# Editing a Minibinder Against a DUF1641 Protein

The surface this binder covers is built from helices and neighbouring loops, with nonpolar side chains lying among charged ones. It belongs to a DUF1641 domain-containing protein from Bacillales.

Target sequence: MSIVELINNINKKVEELDLVTARKLIEENIEPLKENRTKLKKNARELFEFITQAMDSGYKSPTKQELFIISAINSQATKFDLRGLKQTIKGNEHLLLNKVAREFLNSDAKVLLEGMGAITKE

The starting minibinder, 69 residues long: SLLEEVKKLKEEYRDEVIRLKNEIEKIDNSDDPGSKKAKEETARLTKEAKKVIRKIKSLEKEIEELEKQ

All structures and binding outcomes here are computer predictions, with nothing measured in a lab. Each candidate edits the incumbent, the best binder so far, and is compared with it. Residues belong to the binder unless marked as the target's.

## R14K + K21H

Problem: The starting design has no reliable placement on the target, so R14 and K21 have no known partners. What do these helix 1 edits do?

Solution: The modelled interaction gets weaker. Neither design docks convincingly, so contacts cannot explain the difference.

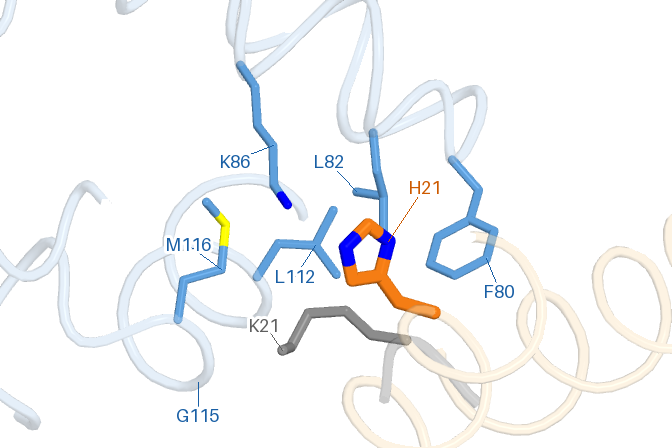
K21H, with the old side chain gray, the new one orange, and target residues including F80, L82 and M116 blue. In every panel, a dashed line is a polar contact in that particular model; some don't hold up in repeat predictions, and the text doesn't count them.

## I18V + E60K

Problem: I18 and E60 also lack defined partners. What if the first shrinks and the second, on helix 2, reverses charge?

Solution: The modelled interaction strengthens, and this candidate becomes the incumbent. V18 rests against target G115, while K60 forms a salt bridge with target E122, which glutamate would probably repel. Either edit could be responsible.

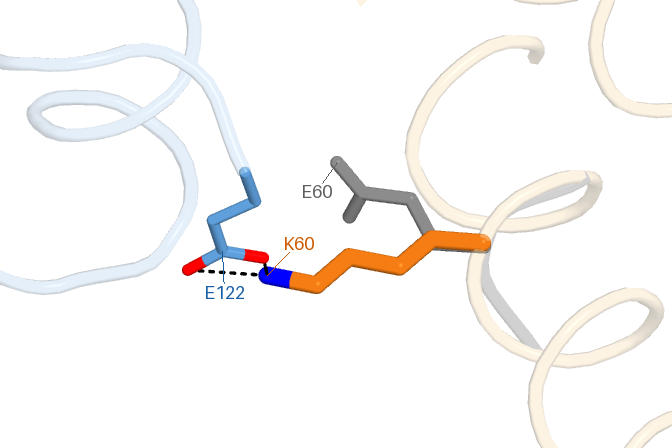
E60K beside target E122.

## K21L

Problem: K21 lies against target L82 and M116. How does leucine fare between these nonpolar neighbours?

Solution: Predicted strength is essentially unchanged, so the incumbent stays. L21 adds target F80, L112 and G115, and E11 pairs with target K121. However, V17 loses target F80 and K50 loses target K79, perhaps offsetting the gains.

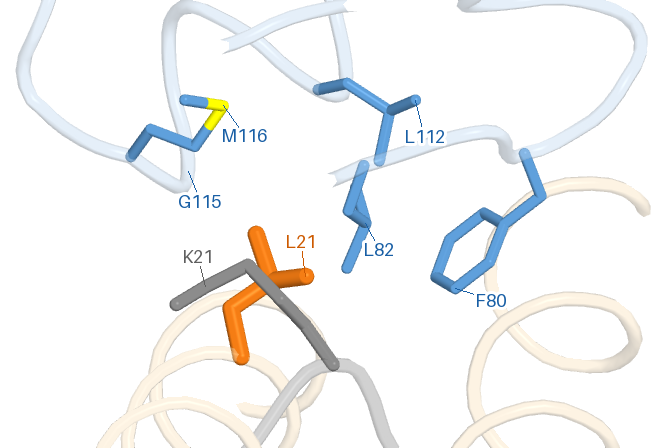
K21L among target F80, L82, L112, G115 and M116.

## K21L + K50A + I53Q

Problem: K21 touches target L82 and M116, while on helix 2, K50 meets target K79 and I53 meets target F80 and V111. What if all three change?

Solution: The modelled interaction is far weaker, with no dependable placement. Polar glutamine on a nonpolar patch is a plausible cause, though K50A may contribute.

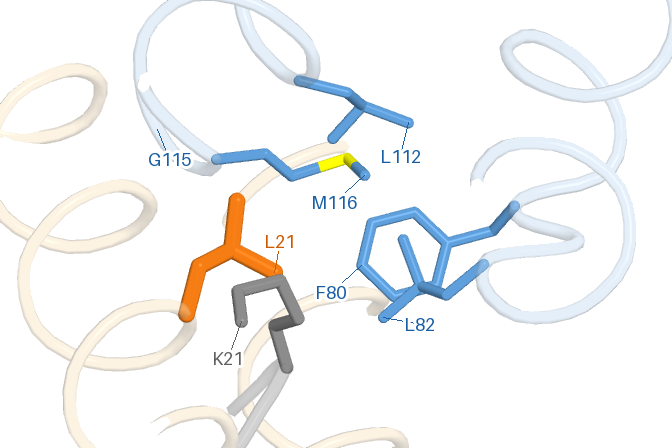
K21L with target residues including F80, L82 and M116.

## I56L

Problem: I56, on helix 2, leans on target V111. Does swapping it for its isomer matter?

Solution: The modelled interaction weakens sharply, and docking becomes uncertain. Leucine is similarly greasy but branches farther from the backbone, so shape probably matters here.

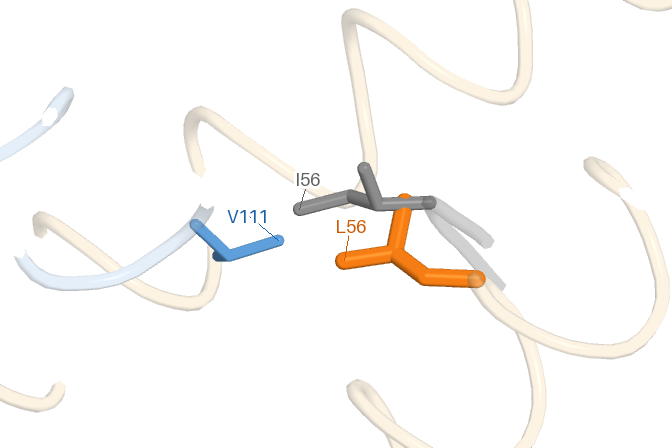
I56L next to target V111.

## V18Q + K50T + I53L

Problem: V18 contacts target G115, K50 target K79, and I53 target F80 and V111. What follows from two polar replacements and a leucine?

Solution: A much weaker modelled interaction results, without a settled position. Glutamine may crowd the target's glycine, or leucine may fit poorly, but the effects cannot be separated.

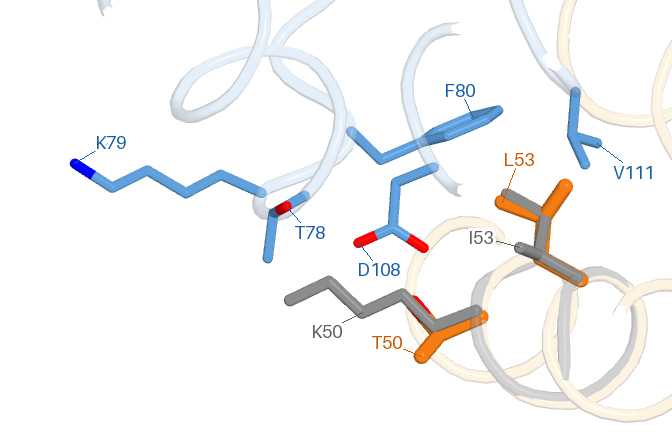
I53L and K50T with target K79, F80 and V111.

## V17G

Problem: V17, on helix 1, touches target F80. What happens without its side chain?

Solution: The modelled interaction becomes far weaker, and no clear arrangement emerges. Glycine offers little to pack with and tends to loosen helices, and both may count.

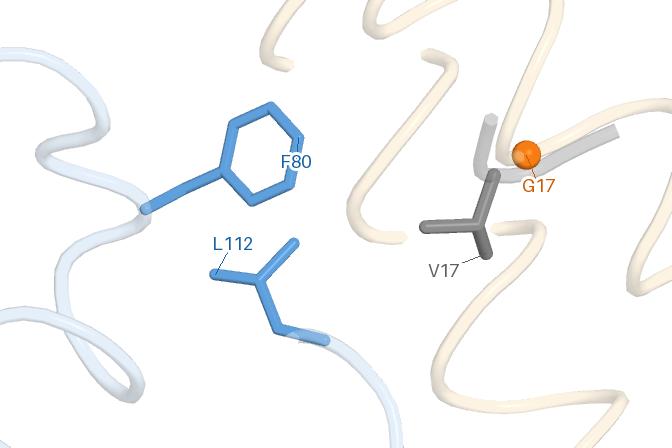
V17G near target F80 and L112.

## K50Q

Problem: K50 sits against target K79. How does a neutral, polar side chain compare?

Solution: The modelled interaction gets stronger, and K50Q is carried forward. Q50 hydrogen-bonds to the backbone of target T78. Removing a positive charge beside the target's lysine may also help.

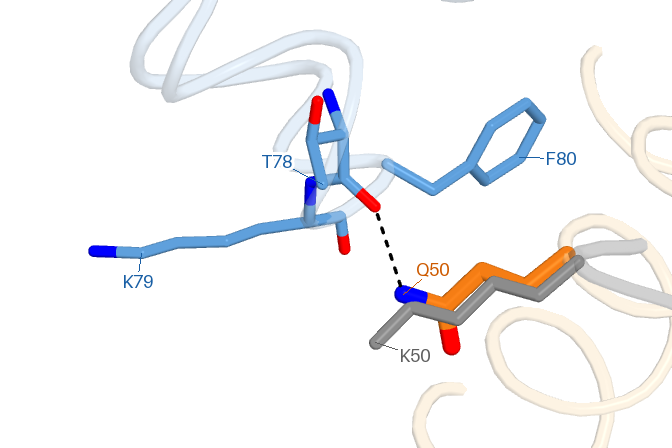
K50Q beside target T78, K79 and F80.

## V17L

Problem: V17 still rests on target F80. What does the longer leucine do?

Solution: It makes the modelled interaction far stronger and joins the incumbent. L17 keeps the contact with target F80, K57 gains a hydrogen bond to target S107, and D28 loses its salt bridge with target R83. Taken with V17G, this suggests that nonpolar bulk fills useful space here.

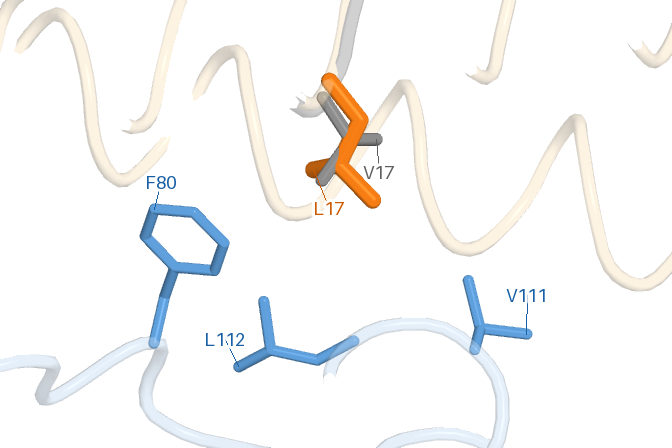
V17L with target F80, V111 and L112.

## R14Q + K21L + Q50K

Problem: R14 hydrogen-bonds to the backbone of target E114 but lies near the like-charged target K121. K21 touches target L82 and M116, and Q50 bonds to target T78. What does replacing them do?

Solution: The modelled interaction holds about level, leaving the incumbent in place. L21 again spreads across the nonpolar patch and D15 pairs with target K121, but Q14 only grazes the target. K50 rests on target F80, and the hydrogen bonds to target T78 and S107 disappear. Gains and losses may cancel.

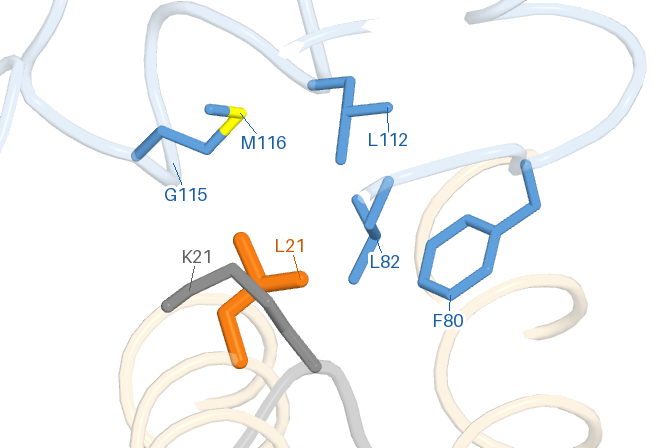
K21L amid target F80, L82, L112, G115 and M116.

## E25D + A49K + I53E

Problem: E25, on helix 1, forms a salt bridge with target K86. A49 touches target F80, and I53 touches target F80, D108 and V111. How do a shorter acid and two new charges fare?

Solution: The modelled interaction is much weaker, and the placement is unreliable. Burying charges against target F80 is probably costly, and aspartate may fall short of the target's lysine.

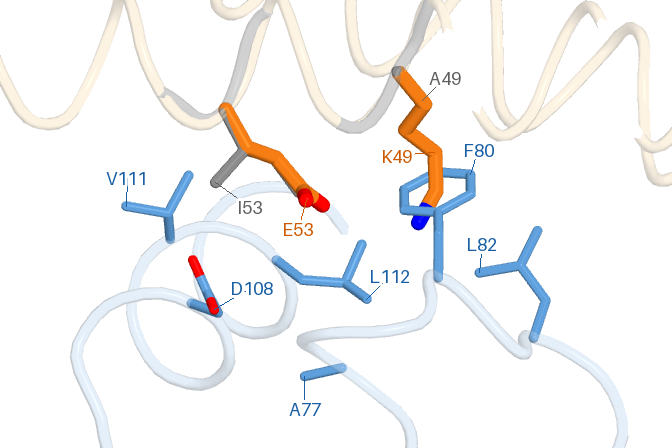
I53E and A49K with target F80, D108 and V111.

## Q50F

Problem: Q50 hydrogen-bonds to the backbone of target T78. What if an aromatic ring takes its place?

Solution: The modelled interaction weakens greatly. The binder adopts a different position, with F50 against target N43, E46 and L47. The ring cannot make glutamine's hydrogen bond and may favor another surface.

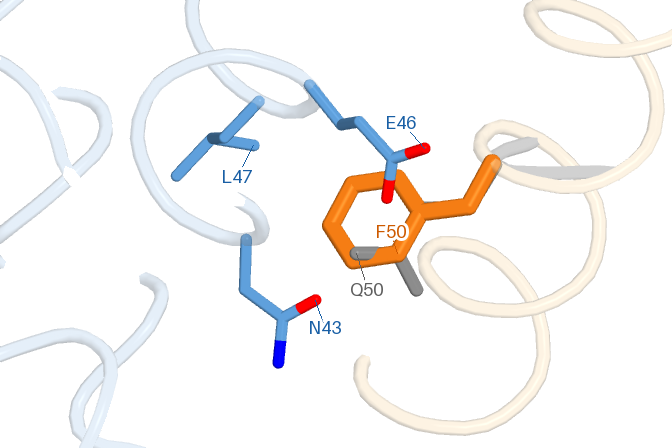
Q50F with target N43, E46 and L47.

## L17A + D28K + Q50F

Problem: L17 touches target F80, D28 on the same helix touches target R83, and Q50 bonds to target T78. What do these edits do together?

Solution: They leave the modelled interaction far weaker, with no trustworthy docking. Q50F is damaging even alone. Alanine probably also sacrifices packing, while lysine may repel the target's arginine.

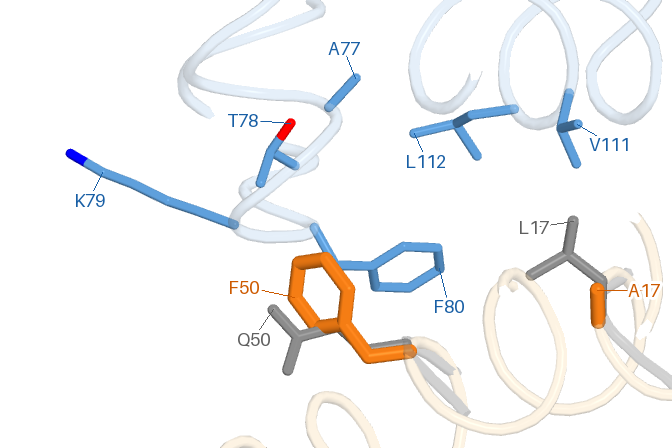
Q50F and L17A with target T78, F80 and V111.

## R14Q + Q50F

Problem: R14 contacts target E114 and K121, and Q50 bonds to target T78. How does phenylalanine behave alongside a neutral position 14?

Solution: Again the modelled interaction is far weaker. The binder shifts, putting F50 on target N43, E46 and L47, while Q14 just brushes target S57. The resemblance to Q50F alone points to that edit.

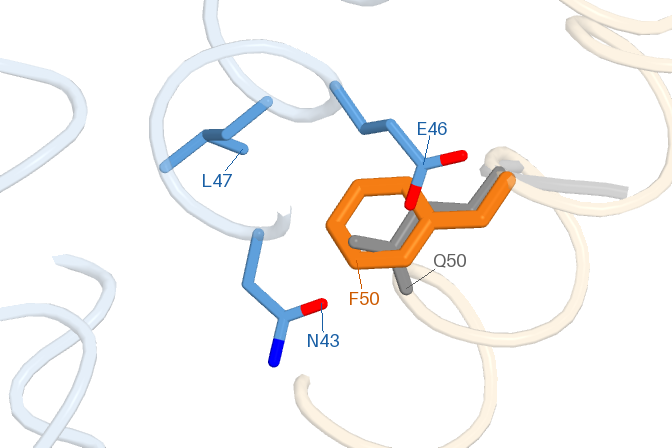
Q50F beside target N43, E46 and L47.

## A49I + I56F

Problem: A49 meets target F80, and I56 meets target V111. What comes of enlarging both?

Solution: The modelled interaction loses a great deal of strength, and the binder has no clear seat. Crowding is a reasonable guess, though neither edit is isolated.

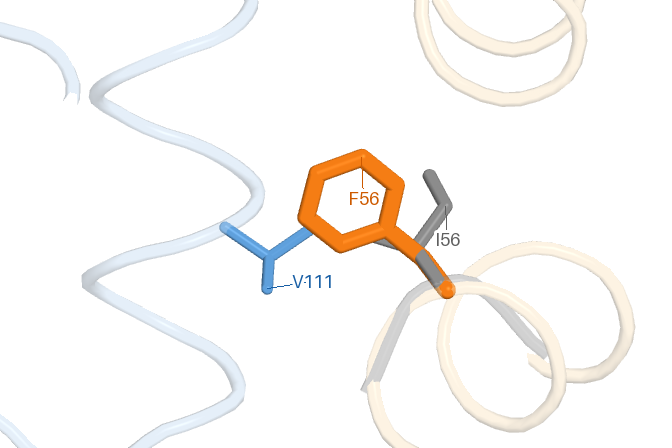
I56F next to target V111.

## K21L + T46S + V52A

Problem: K21 touches target L82 and M116. On helix 2, T46 skims target K79 and F80, and V52 has no consistent target partner. What does leucine do alongside two smaller side chains?

Solution: The modelled interaction gets stronger, and all three edits are kept. L21 covers target F80, L82, L112, G115 and M116, S46 settles on target F80, and A52 still makes no lasting contact. Q50 trades its hydrogen bond for contact with target F80, L17 moves from target F80 to V111, and I53 exchanges target D108 for L112. Since K21L alone changed little in an earlier incumbent, the smaller residues may let the helices seat better, but no single edit earns the credit.

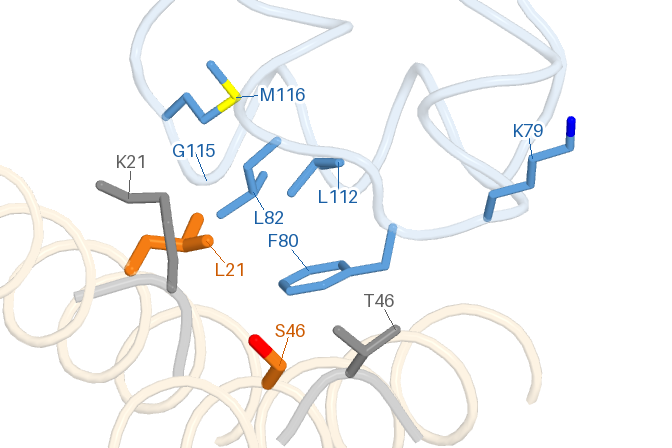
K21L and T46S with target K79, F80, L82 and M116.

## The resulting design

The best design overall carries V17L + I18V + K21L + T46S + K50Q + V52A + E60K. Its modelled interaction is far stronger than the starting design's, and its interface is confidently predicted.

Final sequence: SLLEEVKKLKEEYRDELVRLLNEIEKIDNSDDPGSKKAKEETARLSKEAQKAIRKIKSLKKEIEELEKQ

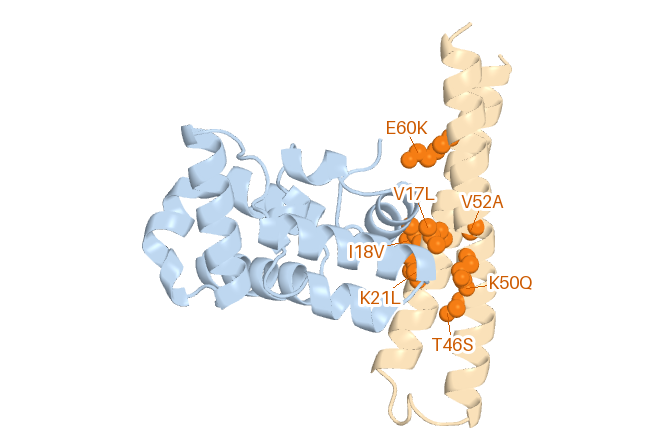
The whole complex, with the target pale blue, the binder pale orange, and side chains that differ from the start as orange spheres.

## What this target wants

The predictions favor a closely fitted nonpolar core over target F80, L82, V111, L112, G115 and M116. Helix 1 supplies L17, V18, L21 and I24, and helix 2 supplies A49, I53 and I56. Single edits support leucine at 17, isoleucine at 56 and neutral, polar glutamine at 50. The case for small residues at 46 and 49 and isoleucine at 53 rests on combined edits.

Around that core, the models favor complementary charges: E11 with target K121, R14 with target E114, E25 with target K86, and K57 with target D108. K60 pairs with target E122 when introduced, but is not among the final design's main contacts.

The predictions argue against glycine at 17, phenylalanine at 50 and even leucine at 56. Less directly, they discourage polar or charged residues at 53 and extra bulk at 49 and 56. On this surface, a side chain appears to need a matching shape as well as suitable chemistry.